Side-chain replacements in a nanobody against a YdhG-like protein

The target is a YdhG-like domain-containing protein from Intrasporangiaceae. The site is a largely helical surface, bordered by a short strand and nearby loops.

Target sequence: MAMPKFESVAEYDAHCSVEGRAALGVIRSLTAQLVKDPEERLSYGIPTLFVGGKRIVHMAAWAEHLALYPVPPSPPDDPGLASNLEPYVKGKGTLYFPYAAGLPTAVLERVLRAHLIRAGQWPA

Starting nanobody (VHH) sequence: QVQLVESGGGSVQAGGSLRLSCAASGVTLSKSNSGWFRQAPGKQREFVAAIYSRRGYTYYADSVKGRFTITRDNAKNTMYLQMDSLKPEDTAVYYCNALVRRRSGRYSTYWGQGTQVTVSS

Predicted complex (target, then binder):
């Protein structure tokens, strides 16, 4: 079945599974802990976080996994990030986190920080 | 004006239990994404547990799963963190927070003052 086009983040969330809503909540909480005043809106039909007007990450709650797009570059002070992300990389630009495995919150925080550094929004 | 006040911290021996409380005013916890973070000396603040939406779906960091339980009492606008089987590595200042999404799409984040938890071996 094709996914309906949603008009807002709230509408997107309402159509997520319980696990998907929780996974998105984790990303939102981690981002808000790292930086002040993150913004969220749909972009390309999925929730997307912005800080200082800059796109940080796209996220999607699929049936059995959370996806983050794209894979961030390793920042200079976290050069091991790319190696630690290898188990989560799927395809050419997706980080794949199955709900059943539990979300690796420490790794996710490193991903979000890497995107913030890339976007020139770290430190906040 | 928003205020989050933690209580229930203290010292306990390894294997013991503590219950933290976070009383909220100026924000409705059932309409927010709320949770607990902690910060040990010399470390960055880390996620502990969260309770999401009016239905109260919960999520836990791997390091505390099975030992900690987050709950919320909507009538008292208070959330709790029951911490069982405490370990010395749980020693930290524990902060509650609430994340409120504005119409603009911007999140407002509110933090408590923190409460110290010390677990001795």
């Amino acid at each position: 079945m094709a996914m309906p086009k949603f008009e807002s983040v709230a509408e997107y969330d309402a159509h997520c599974s319980v696990e998907g809503r929780a996974a998105l909540g984790v990303i939102r909480s981690l981002t808000a802990q790292l930086v002040k005043d993150p913004e969220e809106r749909l972009s390309y039909g999925i929730p997307t976080l912005f800080v200082g007007g800059k796109r940080i990450v796209h996220m999607a709650a699929w049936a059995e996994h959370l996806a983050l797009y794209p894979v961030p570059p390793s920042p200079p002070d976290d050069p091991g990030l790319a190696s630690n992300l290898e188990p989560y990389v799927k395809g050419k630009g997706t980080l794949y986190f199955p709900y059943a495995a539990g979300l690796p919150t420490a790794v996710l925080e490193r991903v979000l920080r890497a995107h913030l550094i890339r976007a020139g929004q770290w430190p906040a | 004006q928003v205020q989050l006040v933690e209580s229930g911290g203290g010292s306990v021996q390894a294997g013991g239990s503590l219950r933290l409380s976070c009383a909220a005013s100026g924000v409705t916890l059932s309409k927010s994404n709320s949770g607990w973070f902690r910060q040990a000396p010399g470390k960055q603040r880390e996620f502990v547990a969260a309770i999401y939406s009016r239905r109260g779906y919960t999520y836990y960091a791997d390091s505390v799963k099975g030992r900690f339980t987050i709950t919320r009492d909507n009538a008292k606008n208070t959330m709790y963190l029951q911490m069982d089987s405490l370990k010395p590595e749980d020693t930290a200042v524990y902060y509650c927070n609430a994340l409120v999404r504005r119409r603009s799409g911007r999140y407002s984040t509110y933090w408590g003052q923190g409460t110290q938890v010390t677990v001795s071996s």

All structures and binding effects here are computed, not measured. Residues are numbered sequentially along each chain, not by an antibody scheme. Each mutant is built on and compared with the reference, the best design so far. Replacements are always in the nanobody.

1. When Tyr52→Arg/Thr109→Val is introduced into the starting design, predicted binding declines sharply. Tyr52, in CDR2, lies against target Ala22, Gly25 and Val26 and hydrogen-bonds to the backbone of the last two, while Thr109, in CDR3, only grazes target Ala32. The mutant has no reliable pose. A charge may be unwelcome on that nonpolar patch, but the two effects cannot be separated.

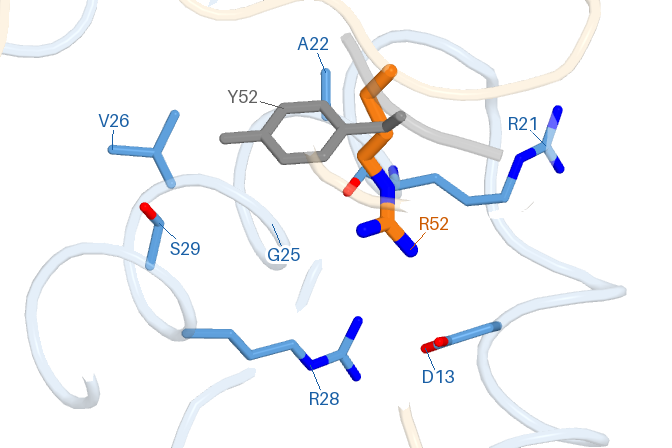
Tyr52→Arg near target Ala22, Gly25 and Val26, with the old side chain in gray, the new one in orange and target residues in blue. Dashes in these pictures mark polar contacts in a single prediction; the text follows the consensus of the predictions, so the two can differ.

2. Carrying Arg55→Asp, the nanobody is expected to attach much more firmly. Arg55, in CDR2, makes no lasting contact, whereas aspartate forms a salt bridge with target Arg21. Reversing the charge probably turns a repulsion into an attraction. This mutant becomes the reference.

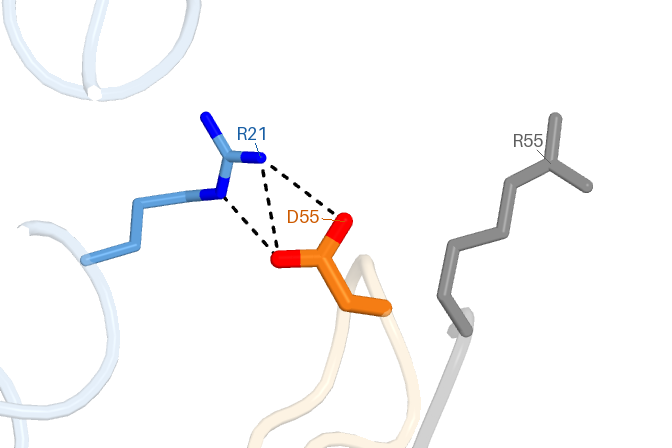
Arg55→Asp beside target Arg21.

3. The prediction for Arg106→Ile/Tyr107→Pro is severely impaired binding. In CDR3, Arg106 rests on target Asp37. Tyr107 packs against and hydrogen-bonds to target Arg28 and Glu40, and its backbone pairs with that of target Pro38. No dependable pose emerges for the mutant. Proline lacks both the ring and the backbone NH of tyrosine, which could be costly, though the isoleucine may also contribute.

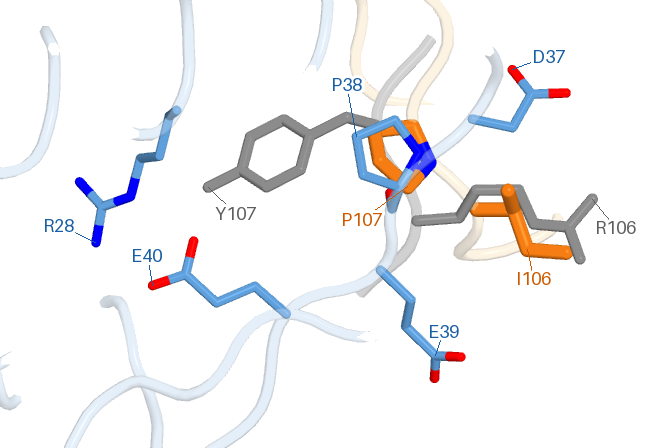
Arg106→Ile/Tyr107→Pro laid onto the reference pose, near target Arg28, Asp37, Pro38, Glu39 and Glu40.

4. Set against the reference, Arg106→Leu is predicted to bind far more weakly. Leucine touches target Glu39 in place of Asp37, a small shift that hardly explains the loss. Both target residues are acidic, so a positive charge may help here even without a salt bridge.

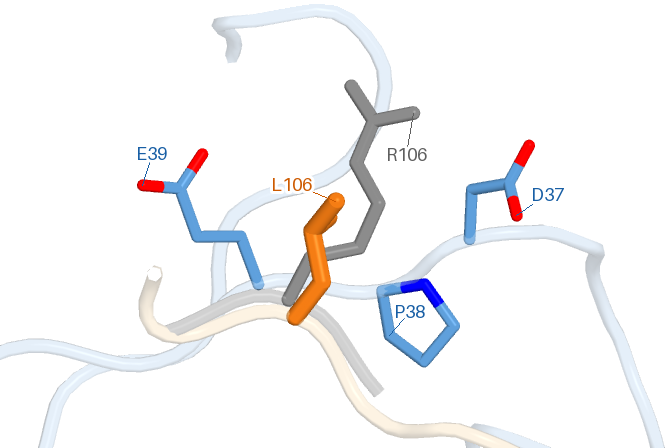
Arg106→Leu beside target Asp37, Pro38 and Glu39.

5. In the modelled complex, Gly105→Thr greatly reduces affinity. This CDR3 position keeps its backbone hydrogen bond with target Glu40, but other contacts shift. Nanobody Tyr59 gains target Ala22 and loses its bond to the target Leu103 backbone, while nanobody Leu99 and Arg106 leave target Ala32 and Asp37, respectively. The loop may need a backbone shape that glycine adopts easily and a branched residue resists.

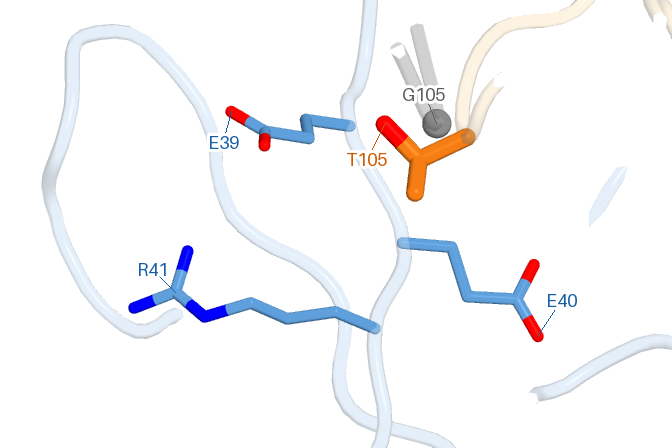
Gly105→Thr near target Glu39, Glu40 and Arg41.

6. The sequence containing Asp55→Glu is computed to bind more loosely. Glutamate keeps the charge but only brushes target Arg21, and the salt bridge disappears. New contacts from nanobody Tyr57 to target Glu19 and nanobody Arg106 to target Glu39 do not compensate. One extra methylene apparently misplaces the carboxylate, so the reference keeps aspartate.

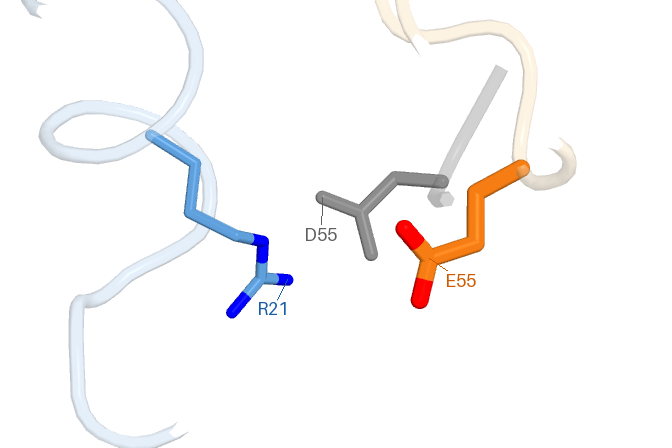
Asp55→Glu beside target Arg21.

7. When Tyr57→Arg enters the reference, predicted binding falls steeply. The CDR2 tyrosine covers target Val18 and Ala22, while the arginine mutant cannot be placed with confidence. These small nonpolar side chains probably suit a flat ring better than a flexible, charged chain.

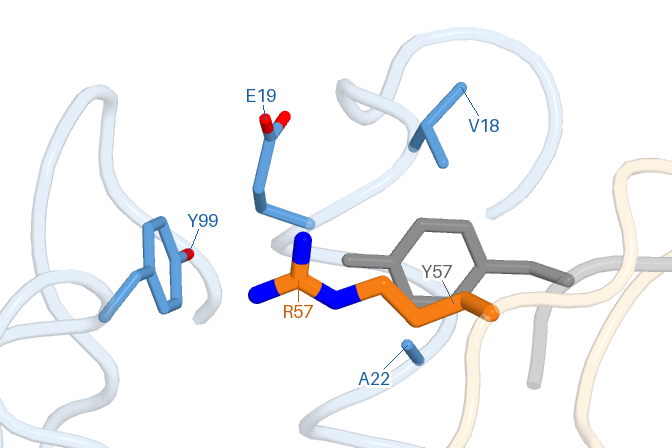
Tyr57→Arg near target Val18, Glu19 and Ala22.

8. With Tyr59→His/Gly105→Tyr, the nanobody is expected to hold on much less firmly. Tyr59, in CDR2, packs against target Val26 and Leu103 and hydrogen-bonds to the latter's backbone, while Gly105 pairs with the target Glu40 backbone. The mutant's pose is uncertain. Losing glycine could be enough, as mutant 5 suggests, but the histidine's share is unknown.

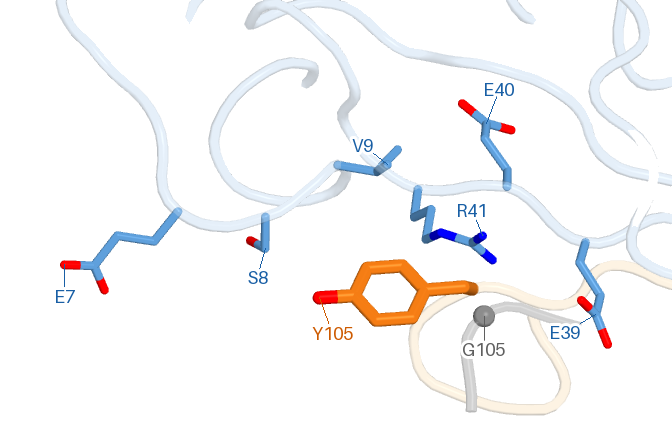
Gly105→Tyr near target Val9, Glu39, Glu40 and Arg41.

9. For Leu99→Phe, the calculation gives strongly impaired binding. Leu99, in CDR3, sits against target Arg28 and Ala32, and phenylalanine yields no convincing pose. Both side chains are hydrophobic, so the likely difficulty is fitting a larger, rigid ring against the helix.

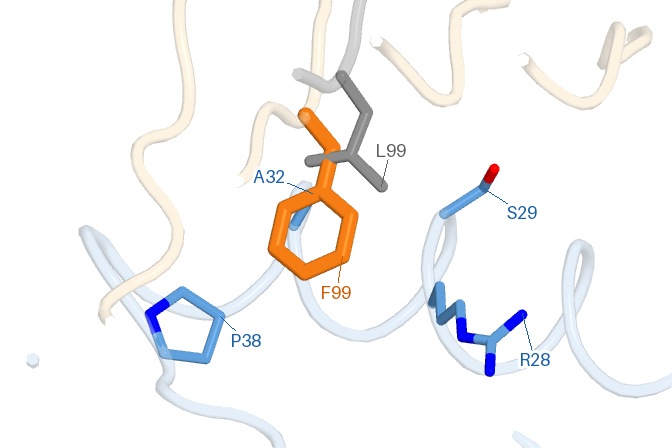
Leu99→Phe near target Arg28, Ser29 and Ala32.

10. Compared with the reference, Arg101→Leu is predicted to bind more tightly. The CDR3 arginine touches target Val9 and hydrogen-bonds to the target Glu40 backbone. Leucine gives up that bond but packs against target Val9, Arg28 and Glu40, plausibly benefiting from nonpolar contact and from removing a positive charge near Arg28. Nearby contacts rearrange, and hydrogen bonds from nanobody Tyr59 to target Leu103 and nanobody Tyr107 to target Arg28 also go, so neither seems essential. Leu101 joins Asp55 in the reference.

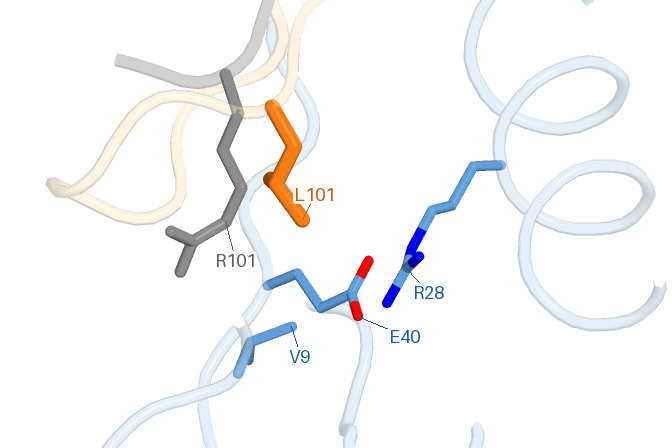
Arg101→Leu among target Val9, Arg28 and Glu40.

11. In the computed complex, Tyr52→Ile/Val100→Thr enhances affinity. Isoleucine stays on target Ala22 and Gly25 but loses tyrosine's packing and hydrogen bond at target Val26, and nanobody Tyr107 leaves target Leu49. Position 100, in CDR3, has no stable target contact before or after. The contacts do not explain the gain, and neither replacement can be credited alone. Both are carried forward.

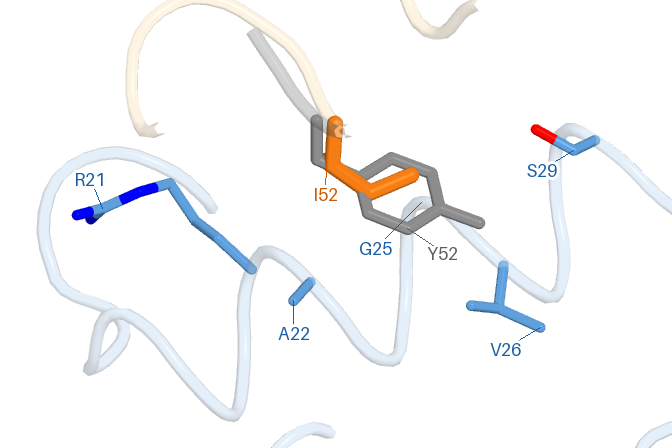
Tyr52→Ile near target Ala22, Gly25 and Val26.

12. The nanobody containing Tyr107→Gln is predicted to bind more loosely. Tyrosine here spans target Arg28, Thr31, Pro38, Glu39 and Glu40, with a hydrogen bond to Glu40. Glutamine preserves the backbone pairing with target Pro38 and bonds to the target Arg28 backbone, but packs against only those residues. The ring's broad coverage seems worth more than the new bond.

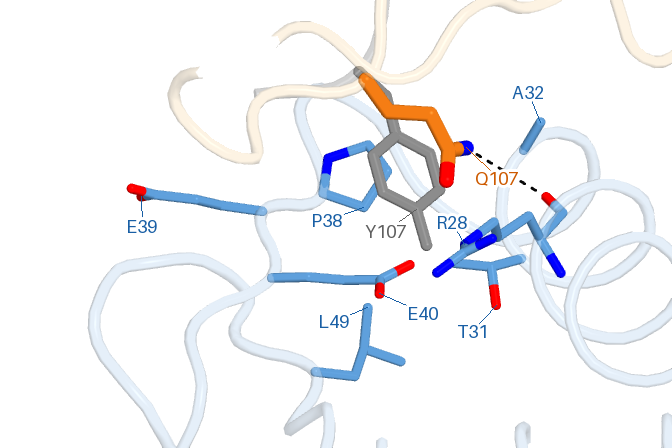
Tyr107→Gln among target Arg28, Thr31, Pro38, Glu39 and Glu40.

13. When Tyr59→Ile is introduced, predicted binding holds roughly steady. Tyrosine reaches target Ala22, Val26 and Leu103, whereas isoleucine meets only Val26. Nonpolar contact with that valine may be most of what this position needs. With no clear gain, the reference retains Tyr59.

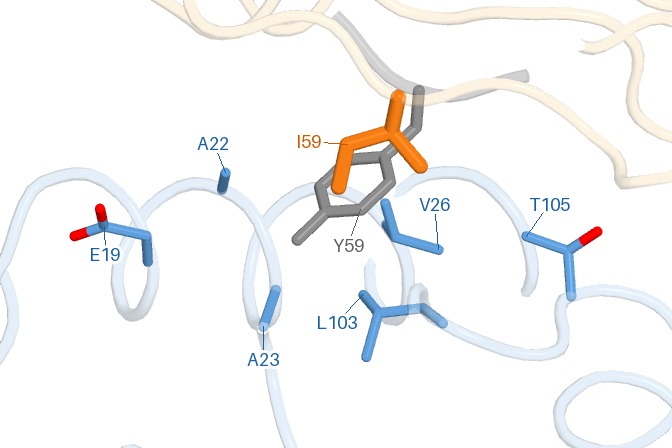
Tyr59→Ile near target Ala22, Val26 and Leu103.

14. Carrying Leu99→Val, the nanobody is expected to attach more firmly. Leucine by now lies against target Arg28 and Ser29. Valine contacts target Ala32 instead, and nanobody Ile52 gains target Val26. Together with the phenylalanine result, this suggests that a smaller side chain lets the helix settle against the nanobody. Val99 enters the reference.

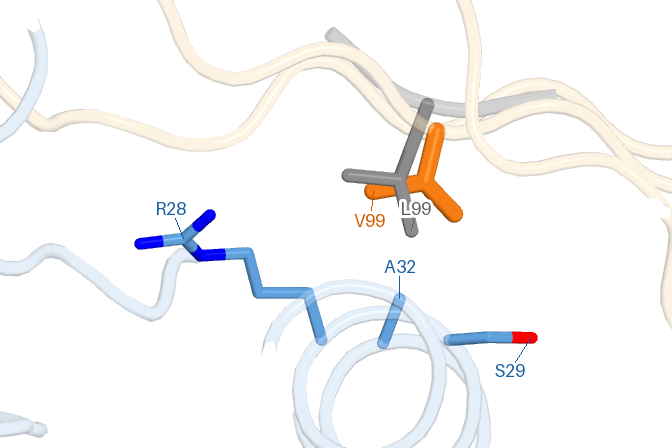
Leu99→Val near target Arg28, Ser29 and Ala32.

15. The computed result for Val99→Asn/Gly105→Leu is heavily impaired binding, with no trustworthy pose. Asparagine puts a polar amide where valine meets target Ala32, and leucine adds bulk where glycine pairs with the target Glu40 backbone. Either could be responsible, although the result agrees with the other replacements of Gly105.

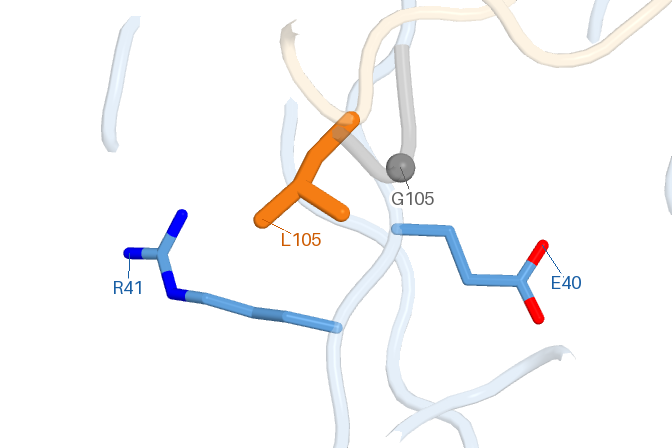
Gly105→Leu beside target Glu40 and Arg41.

16. Tyr57→Phe and the reference are predicted to bind about equally. Both rings pack against target Val18, Glu19 and Ala22, so the hydroxyl appears dispensable. The reference keeps tyrosine.

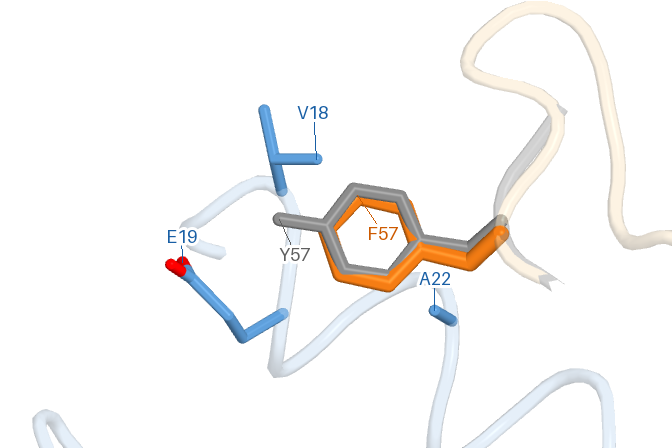
Tyr57→Phe against target Val18, Glu19 and Ala22.

The best design is mutant 14, which carries Tyr52→Ile/Arg55→Asp/Leu99→Val/Val100→Thr/Arg101→Leu. It is predicted to bind far better than the starting nanobody, with a confidently modelled interface.

Final sequence: QVQLVESGGGSVQAGGSLRLSCAASGVTLSKSNSGWFRQAPGKQREFVAAIISRDGYTYYADSVKGRFTITRDNAKNTMYLQMDSLKPEDTAVYYCNAVTLRRSGRYSTYWGQGTQVTVSS

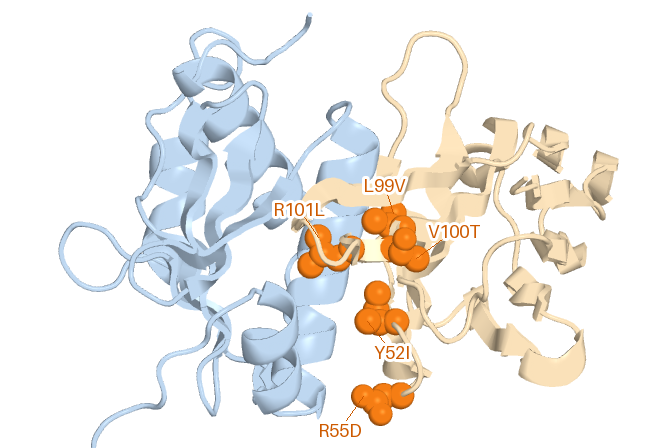
The whole final complex, with the target in pale blue, the nanobody in pale orange and side chains that differ from the start as orange spheres.

Along the target helix, the predictions favor nonpolar CDR2 packing beside one well-placed charge. Nanobody position 55 does best as aspartate, paired with target Arg21. Position 57 suits an aromatic ring over target Val18 and Ala22, and position 59 accepts tyrosine or isoleucine against target Val26. Ile52 fits over target Ala22 and Gly25, though it is tested only together with Thr100. The untested framework residues Phe37, Arg45 and Trp111 meet target Gln33, and framework Phe47 meets target Leu30 and Thr105.

In CDR3, the predictions favor a compact valine at 99 against target Ala32 and leucine at 101 against target Val9. Along the target's Pro38–Glu40 stretch, they favor keeping nanobody Gly105, Arg106 and Tyr107, with the glycine and tyrosine making backbone hydrogen bonds. They argue against arginine at 55 or 57, the longer acid at 55, a bulky ring at 99, any side chain at 105, an aliphatic residue at 106 and loss of the ring at 107.